User: The target is UPF0122 protein FD40_GL000774 from Lactobacillaceae, and the binder is a nanobody, numbered sequentially along its chain.

Target sequence: MKIEKNERLTQLFGFYGILLTDIQQQYFSDYYFADLSLAEIAENSSVSRQAIFDNLKRTVKLLEDYEAKLKLAAHFTQIDEGLDVVLAKLEQHELESATTEVRKIKKIIEEN

Starting nanobody: QVQLQESGGGLVQPGGSLRLSCAASGRLSGVYASSWFRQAPGKEREFVAVAARIGGNTFYADSVQGRFTVSRDDAKNTVYLQMNSLKPEDTAVYYCAIRTILSKSEFYPYWGQGTQVTVSA

Modelled complex:
Amino acid sequence: MKIEKNERLTQLFGFYGILLTDIQQQYFSDYYFADLSLAEIAENSSVSRQAIFDNLKRTVKLLEDYEAKLKLAAHFTQIDEGLDVVLAKLEQHELESATTEVRKIKKIIEEN
Amino acid sequence: QVQLQESGGGLVQPGGSLRLSCAASGRLSGVYASSWFRQAPGKEREFVAVAARIGGNTFYADSVQGRFTVSRDDAKNTVYLQMNSLKPEDTAVYYCAIRTILSKSEFYPYWGQGTQVTVSA
């Protein structure tokens, strides 16, 4: 039994972890942040490795479903990347171009 | 600092409706979502509904899909939960929460104090 670890899932947990049950949050954190194995989590929780595996799979699915509908990570990334562009243009003294990028970012927020 | 206040709870018969309100005081900006949770006695708090500020996107728990609707009034800084076709199983304290997103790894949840909803047979 294995579940792949990646930074995208930890990012989604940052946005949506509050929507999970306490047990889902605990197992996710144990596996992805504490780097415990499924066997170690199962032993600590007095449940089977299969139960941990099934729980983590459901949690990963939920995190992906939340993002597919809510898009918080995508919108944050759009704004964050746009702000990097603004900063670069200001450092190059391209005021008009920086202002244009700021207006583009504001439209993302306003068209909710 | 953001403070949240729920209102609109009460006693209602099965099949009835209630509208919960969550008024936020303080400034909310950036990327955030407004959520509803509920907790019955002796049970874990569970997710009910969430609305993202940007894009107007929503997500509902399966147990309330089609019966509950979350909406926002940005002018009043208020989020609503319209609850229709209420069942005894919906009896709980309902909480609103706002989770603001400041950076990739920094999230600051704000919680209300809760409002009781009782659906009695």

Expert: All structures and binding effects discussed here are computed predictions rather than measurements.

User: The first candidate changes the binder's Val50 to Met in CDR2 and Leu102 to Thr in CDR3. The starting design has no reliable pose, so neither residue has known contacts. Does the pair weaken or strengthen binding?

Expert: It weakens predicted binding. The placement remains uncertain, and the two effects can't be separated. The starting design stays as the parent sequence, the best so far.

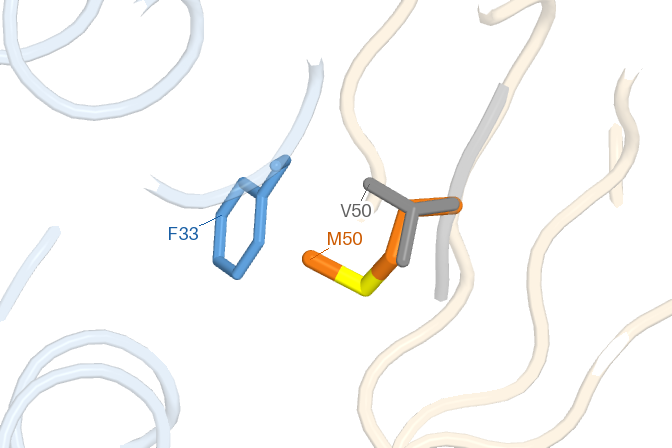
Val50 to Met near target Phe33, with the old side chain gray, the new one orange and target residues blue. Dashes in these pictures mark polar contacts in a single prediction; the text counts only contacts that most of the models share.

User: Tell me plainly whether Tyr32 to Arg in CDR1, with Asn57 to Lys in CDR2, helps or harms. Neither has an established partner.

Expert: It harms binding in the model. Both mutations add positive charge, but with no dependable pose, there is no telling whether charge is the cause.

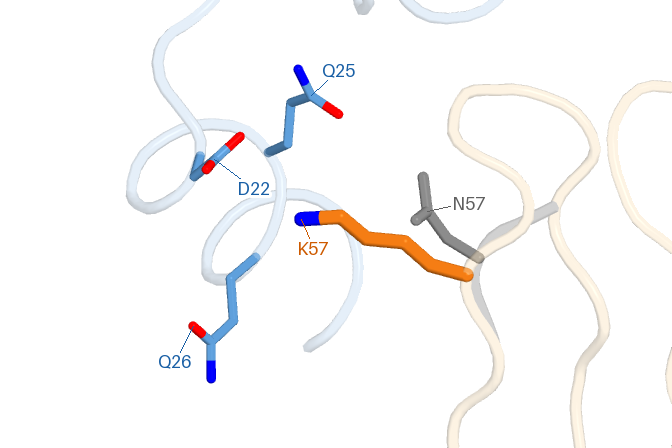
Asn57 to Lys, with target Asp22, Gln25 and Gln26.

User: Is Phe107 to Gln, at a CDR3 position whose contacts are also unresolved, an improvement over the parent sequence?

Expert: No, it's a predicted step backward. An aromatic ring gives way to a polar amide, though the pose is too uncertain to show what is lost.

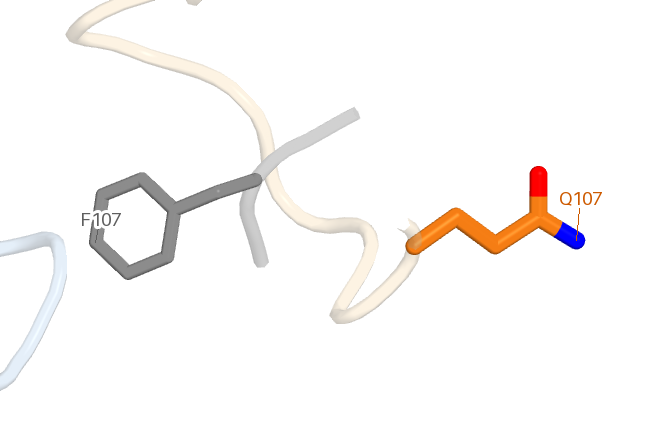
Phe107 to Gln, with no target residue close enough to draw.

User: Rate Arg53 to Val in CDR2, where the arginine has no defined contact.

Expert: Harmful to binding, most likely. Valine is shorter and uncharged, but the complex is still unsettled and offers no explanation.

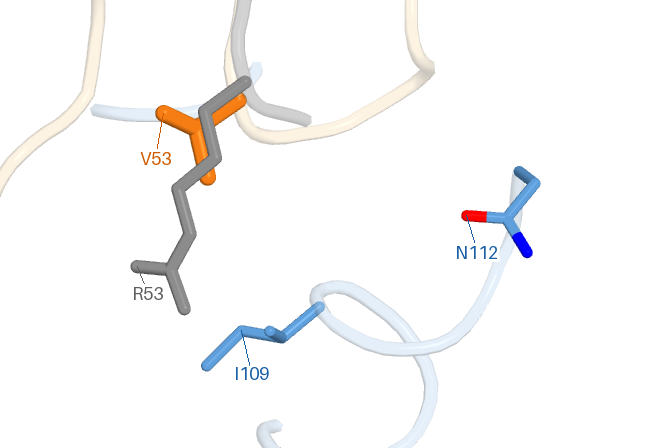
Arg53 to Val, with target Ile109 and Asn112.

User: What is the net effect of changing its neighbour Ala52 to Asp? Its partners are unknown too.

Expert: A net loss in predicted binding. A carboxylate can be costly where a methyl group used to fit, although no trustworthy pose supports that guess.

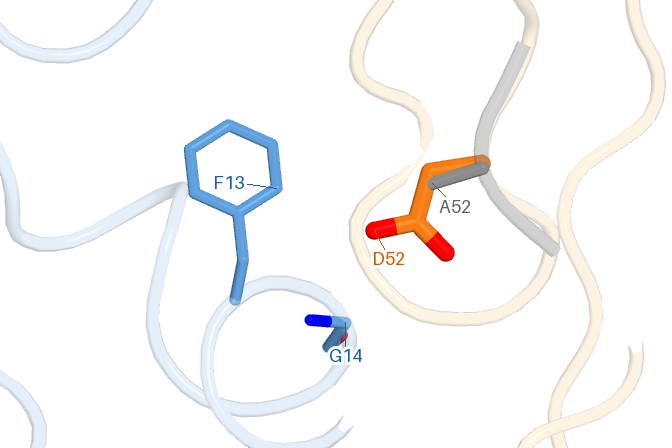
Ala52 to Asp, with target Phe13 and Gly14.

User: Would you expect Arg53 to Gln together with Phe107 to Asn to destabilise the complex? Both positions still lack assigned contacts.

Expert: Yes, the complex is likely destabilised. Its geometry remains unclear, and neither amide can be blamed individually.

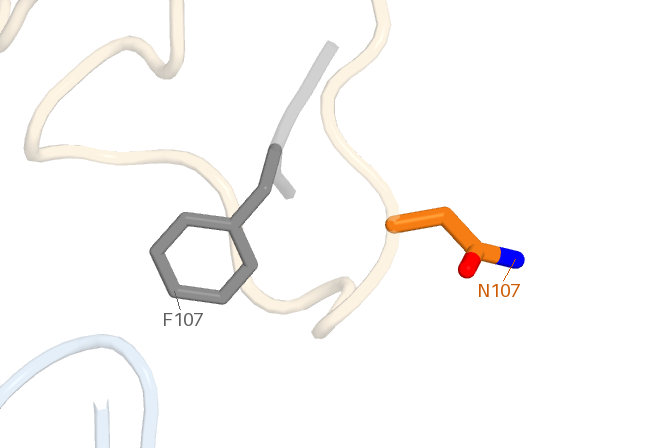
Phe107 to Asn, with no target residue within drawing range.

User: Do Phe59 to Trp in CDR2 and Ser103 to Phe in CDR3 weaken or strengthen binding? Neither original residue is reliably placed against the target.

Expert: Together they weaken it, by prediction. The extra aromatic bulk yields no convincing pose, so the parent sequence is still the starting design.

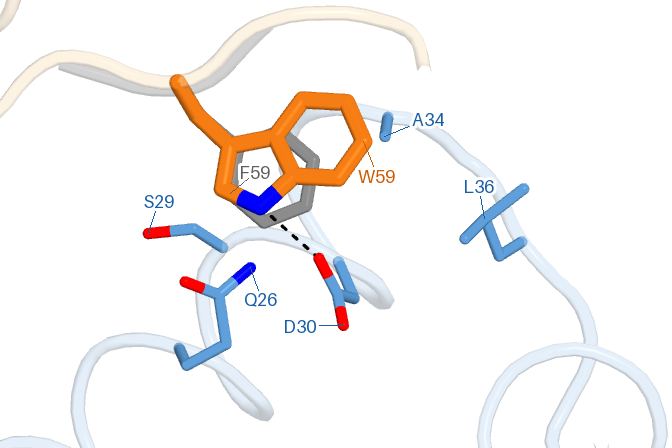
Phe59 to Trp, with target Gln26, Ser29, Asp30, Ala34 and Leu36.

User: Does Tyr108 to Leu in CDR3 help or harm? The tyrosine has no known partner.

Expert: It helps predicted binding, and this candidate becomes the parent sequence. A pose now emerges, yet Leu108 makes no consistent contact with the target. The benefit may be indirect, perhaps through how the loop presents the neighbouring Phe107.

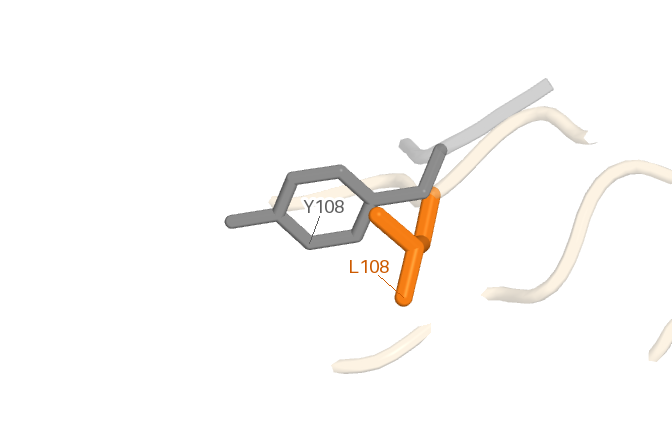
Tyr108 to Leu, with no target residue near enough to show.

User: In that parent sequence, Phe107 rests against target Gly14 and Phe15. Is Phe107 to Pro an improvement?

Expert: No, it's a large step backward in the prediction. The pose becomes unreliable again. Proline removes the aromatic ring and constrains the backbone, either of which could undo the loop's fit against that helix.

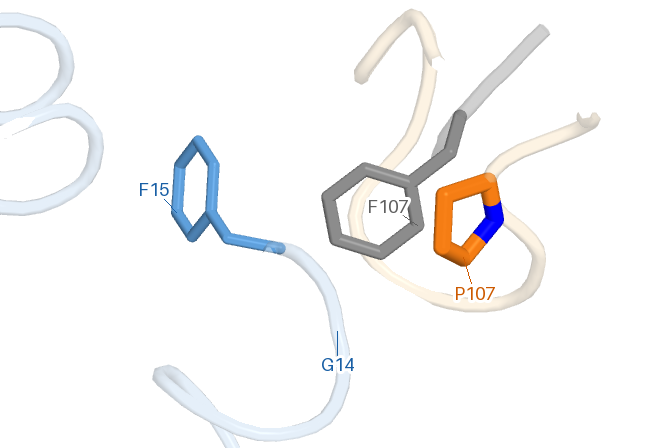
Phe107 to Pro, with target Gly14 and Phe15.

User: Rate Leu102 to Pro. The leucine only grazes target Phe76.

Expert: Most likely harmful to binding, so Leu102 stays. The proline finds no stable contact and the binder shifts on the target. With so little contact to lose, a change in CDR3's shape is a plausible cause.

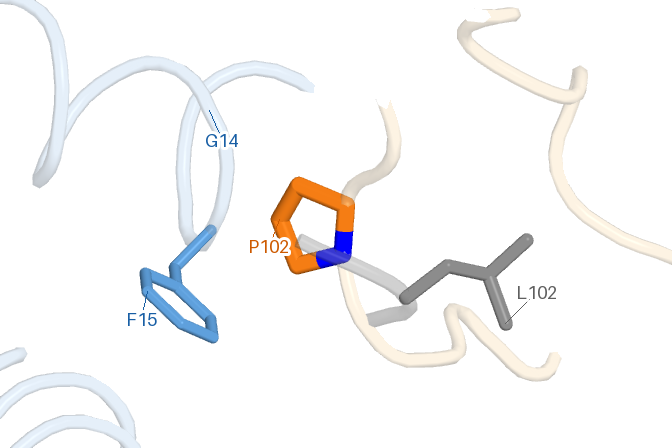
Leu102 to Pro, with target Gly14 and Phe15.

User: Lys104 in CDR3 brushes target Gln11 and Phe76. What is the net effect of Lys104 to Ile?

Expert: A net gain in computed binding, and the mutation joins Leu108 in the parent sequence. The pose moves, but Ile104 has no persistent partner, so its contacts don't explain the gain.

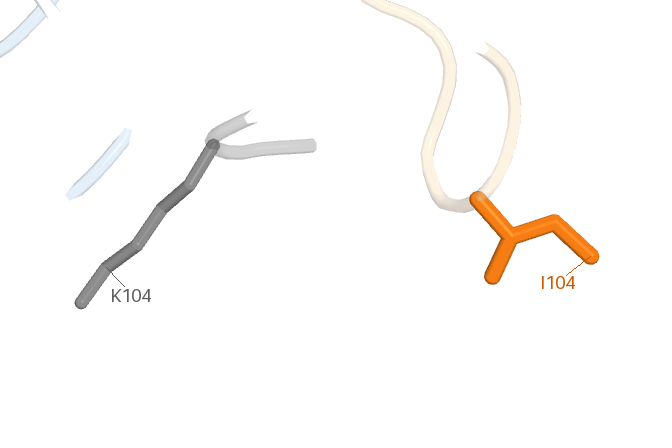
Lys104 to Ile, with no target residue close enough to draw.

User: Phe107 still lies against target Gly14 and Phe15. Would you expect Phe107 to Asn, on its own, to destabilise the complex?

Expert: Yes, it is likely destabilised by a wide margin, and no credible pose remains. Asparagine lacks proline's backbone constraint, so the two results suggest that this parent sequence depends on the ring's packing. Glycine has no side chain, which can leave room for a ring to lie close to a helix.

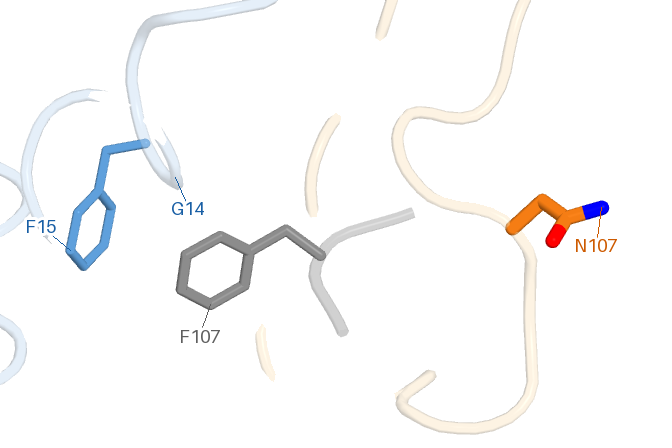
Phe107 to Asn, with target Gly14 and Phe15.

User: Arg99 in CDR3 hydrogen-bonds to the backbone of target Gly14 and leans on Ile18. Does Arg99 to Gln weaken or strengthen binding?

Expert: It strengthens modelled binding and is carried forward. Gln99 hydrogen-bonds to the backbone of target Phe15 instead. The binder's Ile104 now packs against Phe15, while its Phe107 loses that contact. A shorter, neutral side chain may suit this largely nonpolar patch because it can still bond to the backbone without burying a charge.

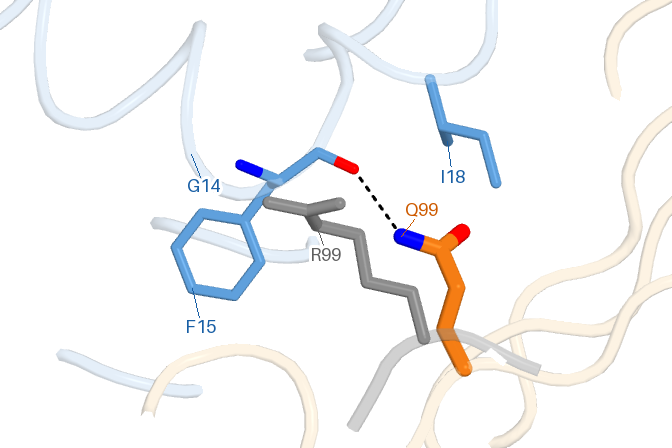
Arg99 to Gln, with target Gly14, Phe15 and Ile18.

User: Ala33 in CDR1 is only just in reach of target Leu72. Tell me plainly whether Ala33 to Leu helps or harms.

Expert: It harms predicted binding, so alanine is kept. Leu33 does pack against Leu72, which means the added contact doesn't account for the result. The larger side chain may crowd its surroundings.

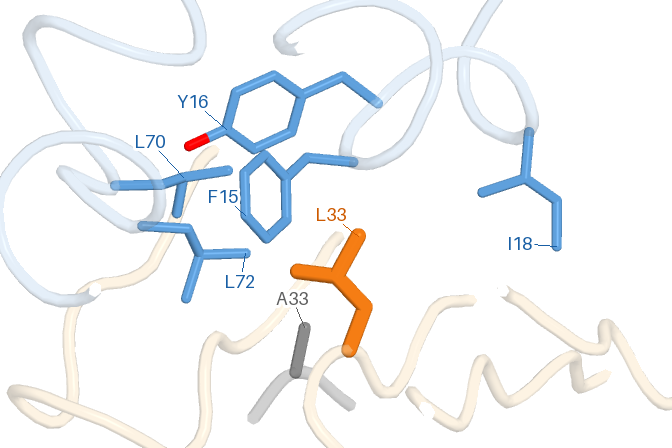
Ala33 to Leu, with target Phe15, Tyr16, Ile18, Leu70 and Leu72.

User: Ile104 now sits against target Phe15, and Phe107 no longer holds any steady contact. Is Ile104 to Arg with Phe107 to Gln an improvement over the parent sequence?

Expert: Yes, a predicted improvement, and both mutations enter the parent sequence. Arg104 forms salt bridges with target Asp80 and Asp84 and packs against Phe76 and Asp80, while Gln107 meets Gly14. Elsewhere, the binder's Ala33 settles against target Leu72, Gln99 against Ile18 and Ile101 against Phe15.

Arginine's reach and charge suit the two aspartates, which lie about a helical turn apart. Phe107 to Gln was unfavorable in the starting design, but may be tolerable now that the ring has stopped making contact. Neither mutation is tested alone in this background, so the credit belongs to the pair.

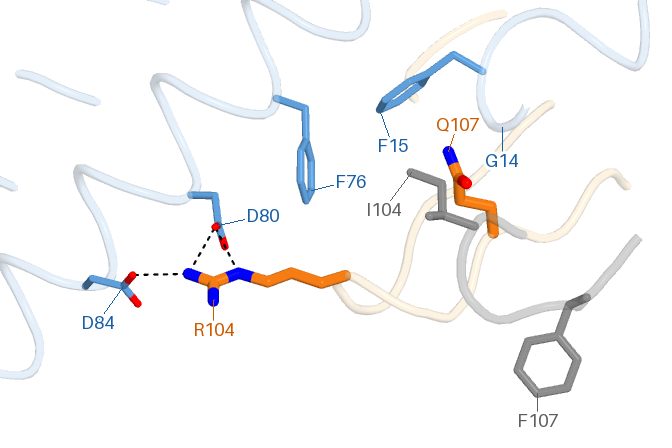
Ile104 to Arg and Phe107 to Gln, with target Gly14, Phe15, Phe76, Asp80 and Asp84.

User: Phe59 in CDR2 nestles among target Asp65, Tyr66, Lys69 and Leu70. Rate Phe59 to Tyr.

Expert: Harmful to binding, most likely, so Phe59 stays. Tyrosine keeps the same partners, and Arg104 gains contact with target Phe15. However, Ala33 loses target Leu72, and Ile101 loses both Phe15 and Phe76. Making room for the hydroxyl may nudge the binder enough to loosen packing elsewhere.

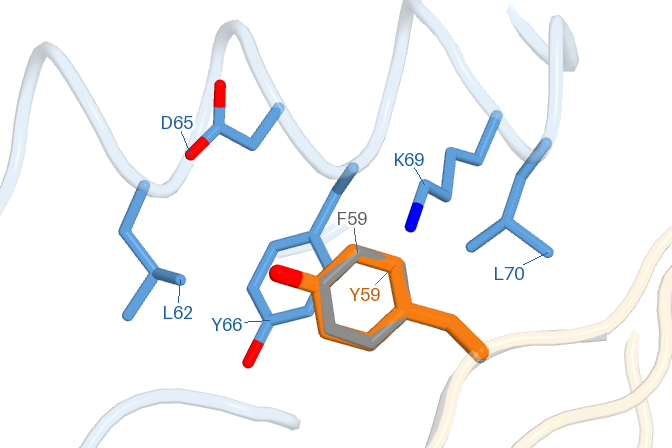
Phe59 to Tyr, with target Leu62, Asp65, Tyr66, Lys69 and Leu70.

User: Pro109 in CDR3 packs against target Ile18. What is the net effect of Pro109 to Ala?

Expert: Essentially no net effect is predicted, and the parent sequence keeps its proline. Alanine makes only a glancing contact with Ile18. Other binder residues also cover Ile18, which may be why the loss matters little.

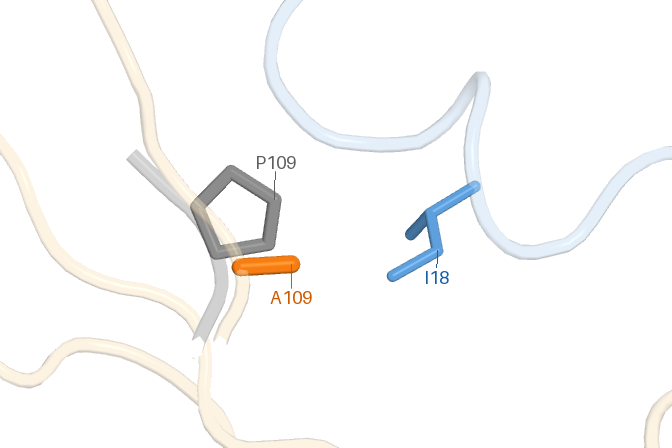
Pro109 to Ala, with target Ile18.

User: Which design is best overall?

Expert: The one carrying Arg99 to Gln, Lys104 to Arg (by way of Ile), Phe107 to Gln and Tyr108 to Leu, all in CDR3. Its predicted binding is far better than the starting design's, and its interface is modelled with confidence.

Final sequence: QVQLQESGGGLVQPGGSLRLSCAASGRLSGVYASSWFRQAPGKEREFVAVAARIGGNTFYADSVQGRFTVSRDDAKNTVYLQMNSLKPEDTAVYYCAIQTILSRSEQLPYWGQGTQVTVSA

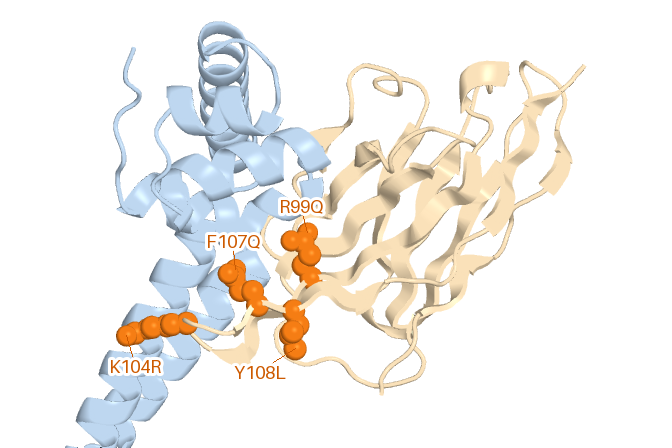
The whole final complex, with the target pale blue, the binder pale orange and side chains that differ from the start as orange spheres.

User: What does this target want from a binder?

Expert: The predictions favor broad nonpolar coverage of its helices. Target Ile18 and Leu19 are covered by the binder's framework residues Phe37, Phe47 and Trp111, along with Val50 and Pro109. Target Phe15, Leu72 and Phe76 meet Tyr32, Ala33 and Ile101. Phe59 lies against target Asp65, Tyr66, Lys69 and Leu70, and Ile54 reaches His75 and Ile109. Many of these binder positions are never varied, so their importance is inferred from the structure.

Polar groups are favored at specific spots: a neutral amide at binder position 99 for the backbone of target Phe15 and, in combination with Gln107, an arginine at 104 for Asp80 and Asp84. The binder's Asn57 and Glu44 also bond to the backbone of target Lys69 and Asp22 respectively, although Glu44 brings a like charge close to that aspartate.

The predictions favor keeping position 33 small, phenylalanine at 59 and leucine rather than tyrosine at 108. They argue against proline at 102 or 107, and against removing the ring at 107 while it still packs on target Gly14 and Phe15.